The target was the SUKH-3 immunity protein of a toxin-antitoxin system from Actinomycetes.

Target sequence: MTVAITPRPLNSRERGVLQLVLSQEFPGAAELLAQIDLVEVYAQWGPESASVDVRVREGAPPSVVSGLVPVRSIVVDEAGSLFGEILLWVADGYLAAIEFAWYGDEPPRTLPEARMISTEVQADQ

Starting nanobody, numbered sequentially: QLQLVESGGGLVQAGGSMRLSCAASRNSFVRMMGWHRQAPGKQRELVAKILVSLARYADSVKGRFTISRDNTKNTVYLQMNSLKVEDTAVYYCAARDRGDYDWYWGQGTQVTVSS

Modelled complex:
């Protein structure tokens, strides 16, 4: 259930994740990376969910990316076990959501630190 | 309303193979999909689950079963090899929507492994 919030800029975890994933080499990455400073978070995907809807304020050029950013982003836990995945969504060339997909019984309440994320650019997601 | 439709069950001899399929309704943003099974008189148990691309298996099926999914079709597959009589059960497709804590269940498909 999506929960509206007072629009805010990215927090430090959100920014770190976006910078890590969008710094990878894929068509349209530079445009998405340039959008980061214009991002507002306006909804969560559930109460206290780390997954959020975002929008980009005017002034940034759109990316050629459509749908999912083509970077496989695997999250490991403190023990090194695979814990989840990060998915970045793009609509009409603009960042639209940050999703933390998770294995565990409870949804994560914060995004992971970037150091816990392993990225690999994909040709055909 | 997440709806799940299984296919592919039936009768197979021990040592044989079978592939199950399960499609989630096209309006769903499903993240976790999996298979559970229930033998007569036993509790339902996890067989395998997959999050986008990362899979986990019950110990009893590791090395014999492979779960995979086609995210463009919201469809999950279970390839079952080296089947044993102990694998006989009703197999239920299960899915968890992106914002939900609870599993949605299919109606189940019977897999019977004869010796």
């Amino acid at each position: 259930m999506t929960v509206a919030i007072t629009p805010r800029p990215l927090n430090s975890r959100e920014r770190g994740v976006l910078q890590l994933v969008l710094s990878q080499e894929f068509p349209g990455a530079a445009e998405l990376l340039a959008q980061i400073d214009l991002v507002e978070v306006y909804a969560q995907w559930g109460p206290e969910s780390a997954s959020v809807d975002v929008r980009v304020r005017e002034g940034a050029p759109p990316s050629v990316v459509s749908g999912l950013v083509p970077v496989r982003s695997i999250v490991v836990d403190e023990a090194g076990s695979l814990f989840g995945e990060i998915l970045l969504w793009v609509a009409d060339g603009y960042l639209a959501a940050i999703e933390f997909a998770w294995y565990g019984d409870e949804p994560p309440r914060t995004l992971p630190e970037a150091r816990m994320i392993s990225t690999e650019v994909q040709a055909d997601q | 309303q997440l709806q799940l439709v299984e296919s592919g069950g039936g009768l197979v001899q021990a040592g044989g193979s079978m592939r199950l399929s399960c499609a989630a309704s096209r309006n769903s943003f499903v993240r976790m999909m999996g298979w559970h099974r229930q033998a007569p008189g036993k509790q339902r148990e996890l067989v395998a689950k997959i999050l986008v691309s990362l899979a986990r298996y019950a110990d009893s099926v590791k090395g014999r079963f492979t779960i995979s999914r086609d995210n463009t079709k919201n469809t999950v597959y279970l390839q079952m090899n080296s089947l044993k009589v102990e694998d006989t059960a009703v197999y239920y497709c299960a899915a968890r929507d992106r914002g939900d804590y609870d599993w949605y269940w299919g109606q189940g498909t019977q897999v019977t492994v004869s010796s």

All structures and binding outcomes here were computed, not measured.

## Variant 1: CDR3

When p.Asp100Ser was introduced into the binder, predicted binding stayed about the same. Asp100 had only grazed target Trp102, suggesting little to lose, but the variant could not be placed reliably on the target. The starting sequence remained the working design.

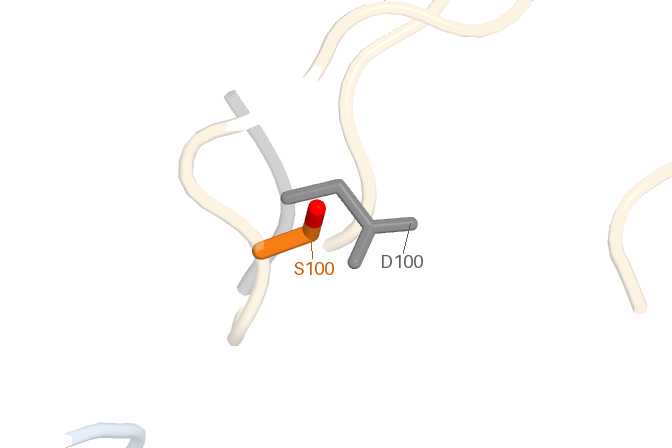
The p.Asp100Ser change, with the old side chain gray and the new orange; target residues, blue in close-ups, are too distant to appear here. Each close-up shows one of several predicted models, with close polar atoms joined by dashes; the discussion ignores those that don't recur across predictions.

## Variant 2: CDR2 and CDR3

Taken together, p.Leu51Thr + p.Arg98Trp gave weaker predicted binding and were dropped. Binder Leu51 had rested against target Gly84, Ala101, Trp102 and Tyr103, and binder Arg98 against target Trp45. The new contacts were uncertain. A smaller, polar threonine may have filled the leucine's site poorly, but neither change was isolated.

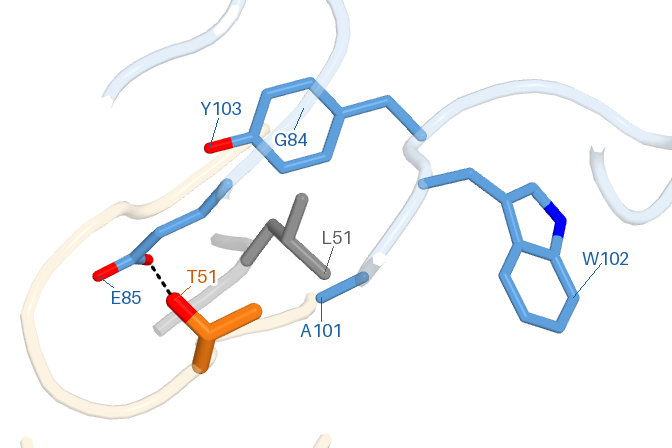
The p.Leu51Thr change beside target Gly84, Ala101, Trp102 and Tyr103.

## Variant 3: CDR2 and CDR3

The triple change p.Val52Leu + p.Arg98Ser + p.Tyr101Ser left modelled binding much as it was and was not kept. Leu52 retained valine's contact with target Glu85 but not Leu87. Ser98 still met target Trp45 and added hydrogen bonds to Glu99 and, through backbone, Trp102. Ser101 kept target Pro107 but lost Trp102.

Elsewhere, binder Lys49 reached target Tyr103 and binder Asp100 bonded to the target's Met1 backbone, while binder Leu54 lost target Ile74 and Glu85. Gains and losses may have cancelled.

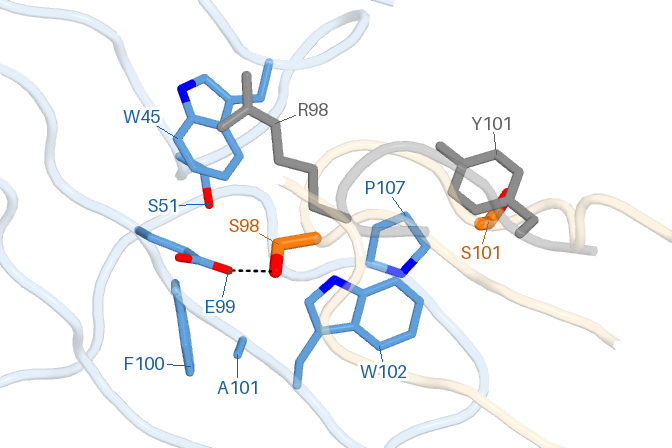
The p.Arg98Ser + p.Tyr101Ser changes with target Trp45, Glu99, Trp102 and Pro107.

## Variant 4: CDR2

With only p.Val52Leu introduced, binding was predicted to stay about level. Both side chains lay against target Glu85 and Leu87, so the extra carbon apparently found nothing new on this strand. The working design stood.

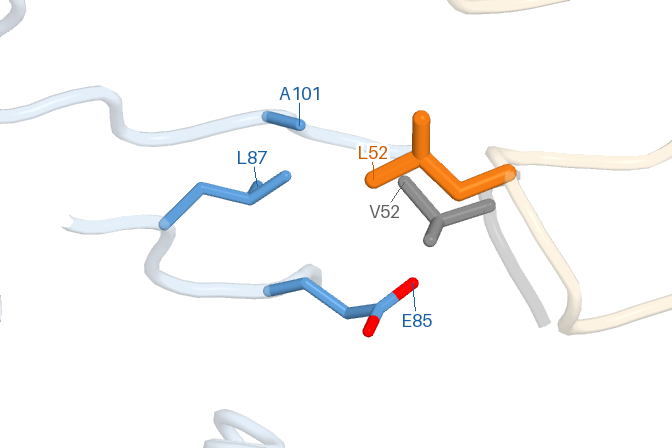
The p.Val52Leu change near target Glu85, Leu87 and Ala101.

## Variant 5: CDR3

Taken alone, p.Tyr101Asn was expected to loosen binding and was discarded. The binder's tyrosine had leaned on target Trp102 and Pro107, and the asparagine variant had no dependable placement. Lost ring packing was at most a partial explanation, since variant 3 had tolerated serine here.

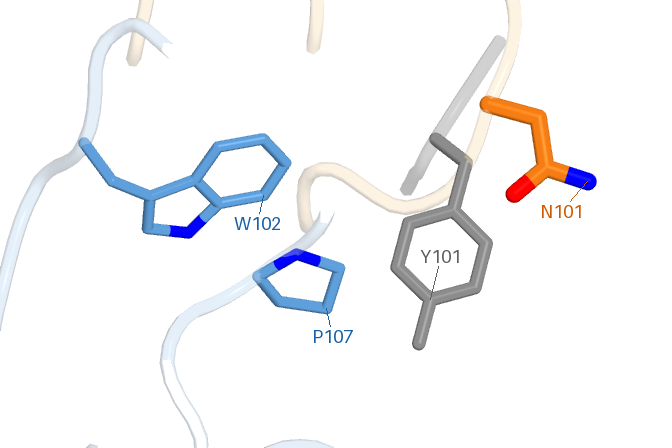
The p.Tyr101Asn change overlaid on the earlier pose, with target Trp102 and Pro107.

## Variant 6: CDR2

The loop changes p.Val52Leu + p.Ser53Asn + p.Arg56Lys left predicted binding roughly unchanged and were not adopted. Leu52 only brushed target Glu85 and Leu87, and Asn53 lost serine's hydrogen bonds to target Arg72 and Glu85. Binder Leu51 also lost target Gly84, and binder Leu54 lost target Ile74 and Glu85. Lys56 preserved packing against target Tyr103 and added a hydrogen bond to the Leu82 backbone, perhaps compensating.

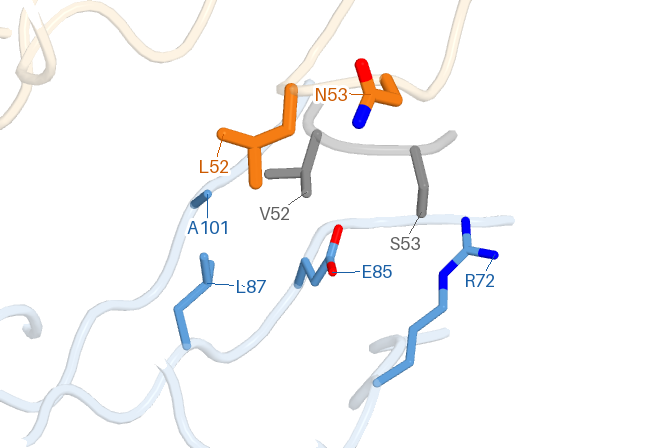
The p.Val52Leu + p.Ser53Asn changes beside target Arg72, Glu85 and Leu87.

## Variant 7: CDR3

When p.Arg98Pro + p.Tyr101Ser were introduced, computed binding stayed similar, and the working design was retained. The old side chains had covered target Trp45, Trp102 and Pro107. With no trustworthy model of the new complex, contacts could not explain why losing both was tolerated.

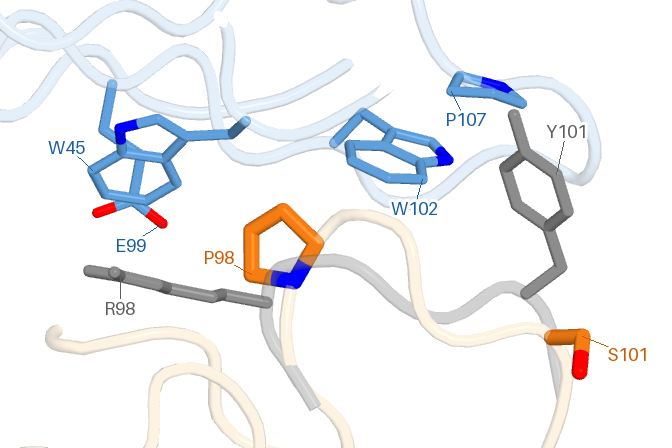
The p.Arg98Pro + p.Tyr101Ser changes near target Trp45, Glu99, Trp102 and Pro107.

## Variant 8: CDR1 and CDR2

Taken as a pair, p.Met32Leu + p.Val52Leu gave tighter predicted binding, and this became the working design. Each leucine kept its predecessor's partners: target Tyr103 for Leu32, and target Glu85 and Leu87 for Leu52. Elsewhere, binder Phe29 met target Trp89, binder Lys49 met target Tyr103, and binder Arg98 formed a salt bridge with target Asp53.

Because p.Val52Leu alone had been neutral, the gain probably came from Leu32 or the combination. Leucine, less flexible than methionine, may have steadied the neighbouring loops.

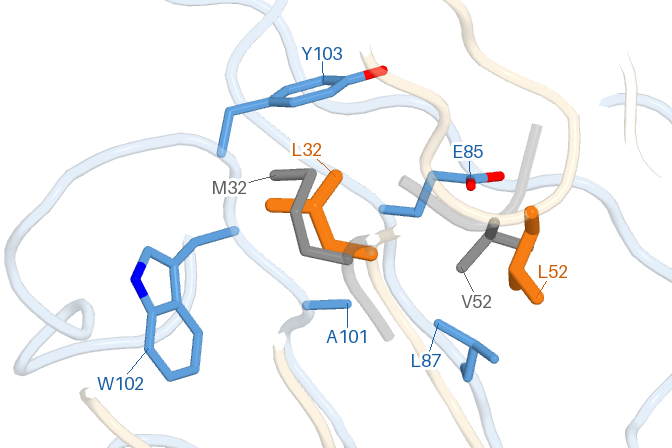
The p.Met32Leu + p.Val52Leu changes with target Glu85, Leu87 and Tyr103.

## Variant 9: CDR2 and CDR3

The double change p.Arg56Lys + p.Asp100Ser made little difference to modelled binding and was set aside. In the working design, Arg56 hydrogen-bonded to the target's Leu82 backbone; lysine kept that bond and added packing against target Leu82 and Tyr103. Ser100, like aspartate, only skimmed target Trp102. Possibly offsetting the gain, binder Phe29, Leu54 and Arg98 lost their respective contacts with target Trp89, Tyr103 and Asp53.

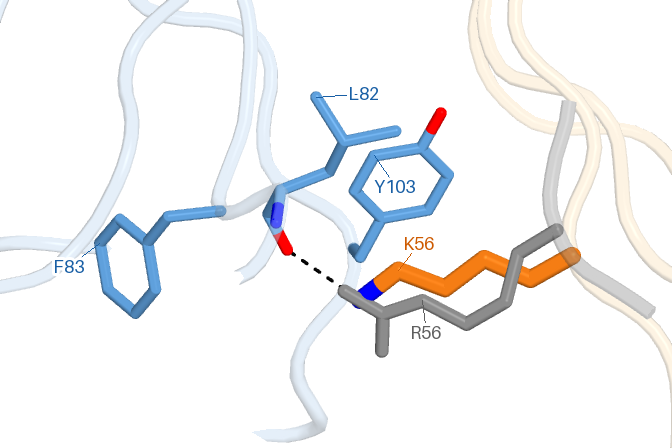
The p.Arg56Lys change beside target Leu82, Phe83 and Tyr103.

## Variant 10: CDR2 and CDR3

Once p.Leu51Ile + p.Arg96Ser + p.Asp100Pro + p.Tyr101Thr were introduced, predicted binding weakened greatly, and the set was rejected. Leu51 had fitted against target Gly84, Ala101 and Tyr103, while Arg96 had hydrogen-bonded to the target backbone at Trp102 and Gly104. Tyr101 had engaged target Pro47, Trp102 and Pro107; binder Asp100 was peripheral. No reliable complex emerged, and no single change could be blamed.

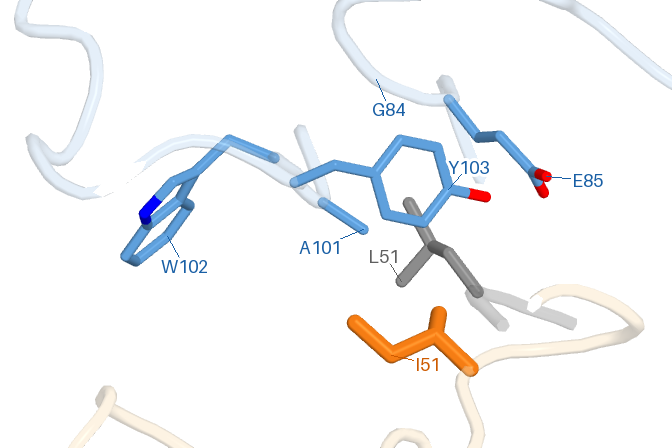
The p.Leu51Ile change among target Gly84, Ala101, Trp102 and Tyr103.

## Variant 11: CDR1

On its own, p.Arg31Lys was expected to make binding far weaker and was dropped. Binder Arg31 had packed against target Glu99 and formed a salt bridge with it; lysine's contacts were unresolved. Since the charge was conserved, arginine's reach or its flat guanidinium group probably mattered.

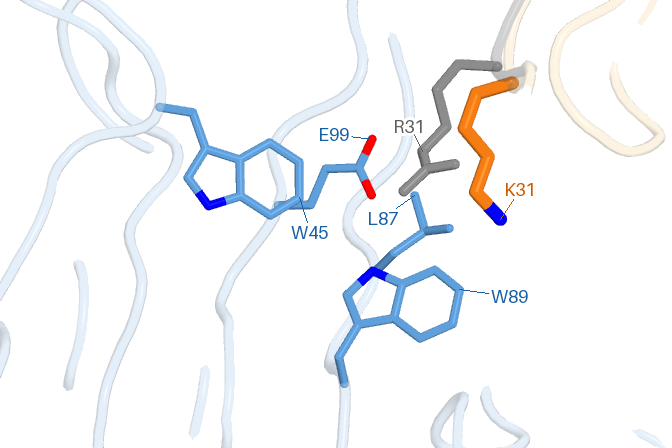
The p.Arg31Lys change overlaid on the earlier pose, with target Trp45, Leu87, Trp89 and Glu99.

## Variant 12: CDR3

The charge-removing change p.Arg98Val sharply weakened predicted binding and was not kept. Arg98 had lain against target Trp45 and paired with target Asp53, whereas the valine variant could not be positioned with confidence. Serine and proline had been tolerated here in combinations, so valine's branched shape may have mattered more than the missing charge.

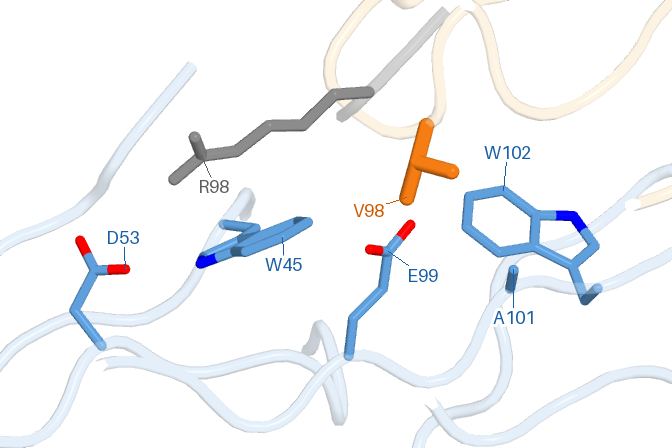
The p.Arg98Val change overlaid on the earlier pose, with target Trp45, Asp53 and Glu99.

## Variant 13: CDR2 and CDR3

With p.Leu51Arg + p.Tyr101Ala in the binder, computed binding fell steeply, and both were discarded. The new arrangement was uncertain. A long, charged arginine plausibly suited leucine's site against target Gly84, Ala101 and Tyr103 badly, though losing tyrosine's contacts with target Pro47, Trp102 and Pro107 could have contributed.

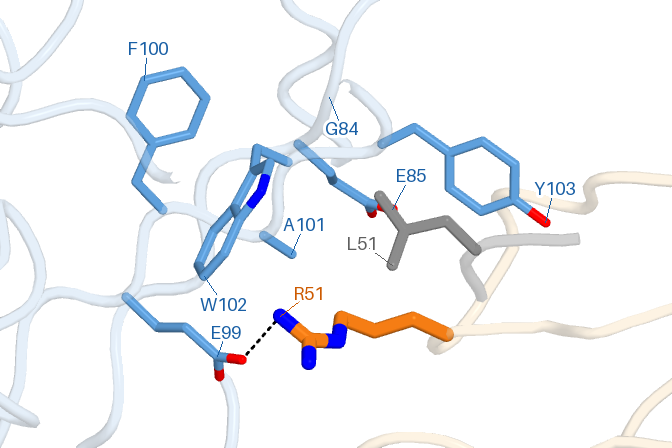
The p.Leu51Arg change beside target Gly84, Glu85, Ala101 and Tyr103.

## Variant 14: CDR2 and CDR3

Taken as a whole, the p.Ala55Leu + p.Arg96Pro + p.Arg98Asp variant was predicted to bind far less tightly and was rejected. Its contacts could not be assigned. Ala55 had scarcely reached target Tyr103, but the arginines had held target Trp102, Gly104, Trp45 and Asp53. Proline could not donate Arg96's hydrogen bonds, and Asp98 might have repelled target Asp53; these effects were not separated.

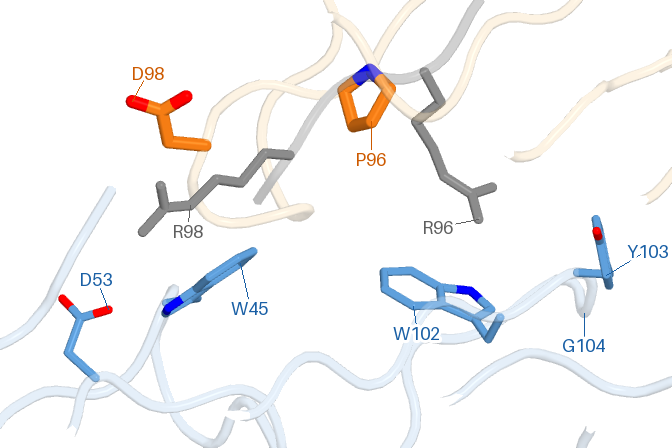
The p.Arg96Pro + p.Arg98Asp changes with target Trp45, Asp53, Trp102 and Gly104.

## Variant 15: CDR2 and CDR3

The combined changes p.Ala55Pro + p.Arg56Lys + p.Asp97Leu + p.Trp103Tyr strengthened modelled binding and entered the working design. The binder's new Tyr103 hydrogen-bonded to target Asp105, where tryptophan had made no lasting contact. Lys56 kept the bond to the target's Leu82 backbone and added packing against target Tyr103. Binder Pro55 remained marginal, and position 97 had no stable partner before or after.

The contacts lost in variant 9 disappeared again. The new hydrogen bond was a plausible source of the gain, but so was an altered loop shape.

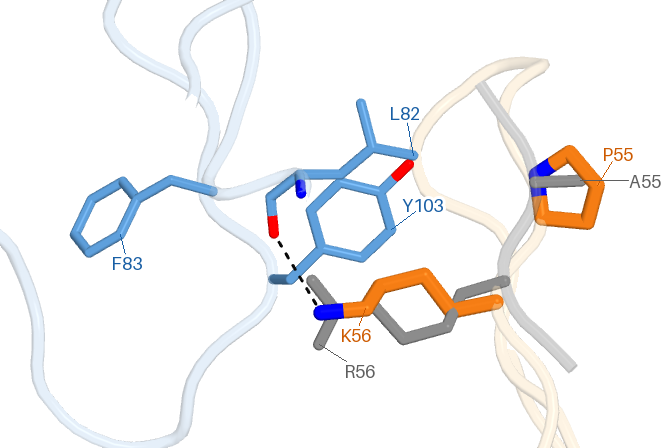
The p.Ala55Pro + p.Arg56Lys changes near target Leu82, Phe83 and Tyr103.

## Variant 16: CDR3

When p.Arg96Ser was introduced, predicted binding became much weaker, so arginine stayed. It had packed against target Trp102 and bonded to the backbone of Trp102 and Gly104. The variant had no convincing placement, but serine was presumably too short to reach these partners. Losing Arg96 may therefore also have hurt variants 10 and 14.

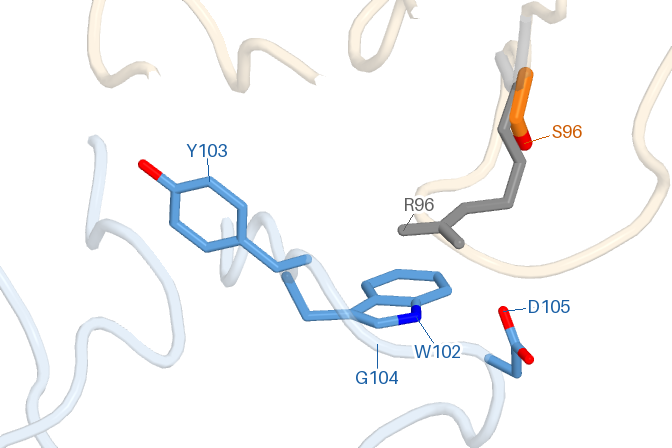
The p.Arg96Ser change overlaid on the earlier pose, with target Trp102, Tyr103, Gly104 and Asp105.

## Variant 17: CDR3

Taken alone, p.Tyr101Ser was expected to tighten binding and was carried forward. Serine still touched target Pro107 but gave up tyrosine's packing against Trp102 and its bond to the Pro47 backbone. Binder Leu32 also lost target Tyr103. These contacts did not explain the improvement, or why asparagine had fared worse in the starting design.

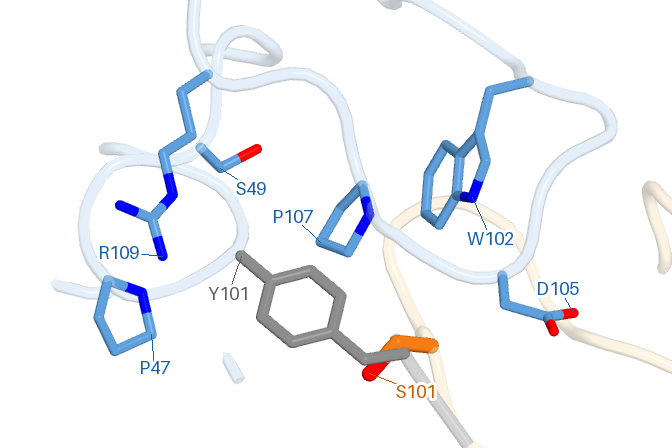
The p.Tyr101Ser change with target Pro47, Trp102 and Pro107.

## Variant 18: CDR2 and CDR3

The charge-removing set p.Lys56Ile + p.Arg98Pro + p.Asp100Ser strengthened predicted binding and was adopted. Ile56 traded lysine's backbone hydrogen bond for packing against target Leu82 while keeping target Tyr103, a plausible match for a nonpolar side chain. Pro98 only brushed target Trp45, where arginine had packed, and Glu99. Ser100 stayed at the fringe of target Trp102.

Binder Arg31, Leu32 and Leu52 gained packing against target Ala101, Tyr103 and Glu85, respectively. The interface may have seated more closely, but no change could be credited individually.

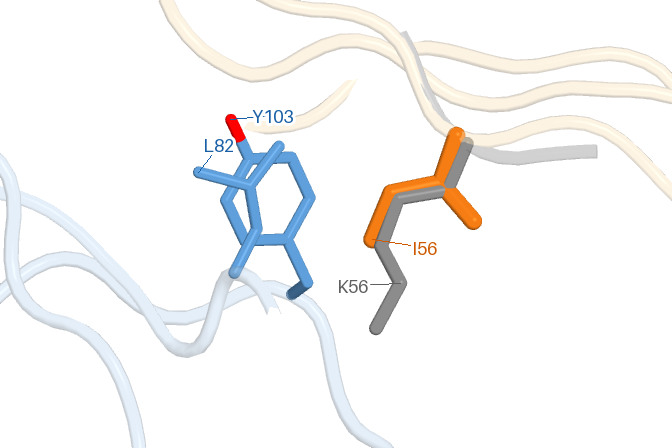
The p.Lys56Ile change beside target Leu82 and Tyr103.

## Design and interface

This working design was the best overall, with a confidently modelled interface and far stronger predicted binding than the start. It carried p.Met32Leu + p.Val52Leu + p.Ala55Pro + p.Arg56Ile + p.Asp97Leu + p.Arg98Pro + p.Asp100Ser + p.Tyr101Ser + p.Trp103Tyr.

Final sequence: QLQLVESGGGLVQAGGSMRLSCAASRNSFVRLMGWHRQAPGKQRELVAKILLSLPIYADSVKGRFTISRDNTKNTVYLQMNSLKVEDTAVYYCAARLPGSSDYYWGQGTQVTVSS

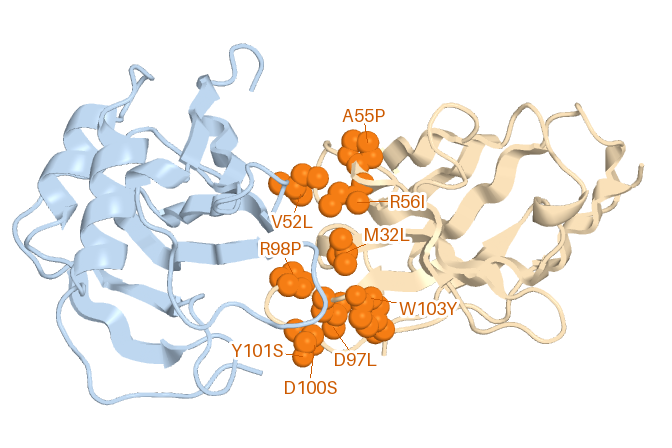
The whole complex, with the target pale blue, the binder pale orange and side chains differing from the start as orange spheres.

The predictions favored arginine at binder positions 31 and 96, the first pairing with target Glu99 and the second bonding to the target backbone at Trp102 and Gly104. Alongside these, they favored aliphatic packing: binder Leu32, Leu51 and Ile56 around target Tyr103, binder Leu52 on target Glu85 and Leu87, and binder Leu54 against target Arg72, Ile74 and Leu82. Hydrogen bonds from binder Lys49, Ser53 and Tyr103 reached the target's Tyr103 backbone, Arg72 and Asp105, respectively, though none was tested alone.

In the later binder, the predictions preferred serine to tyrosine at 101 and accepted proline at 98 in combination. They argued against lysine at 31, serine at 96, valine at 98 and asparagine at 101, and, on the evidence of combined changes only, against replacing Leu51.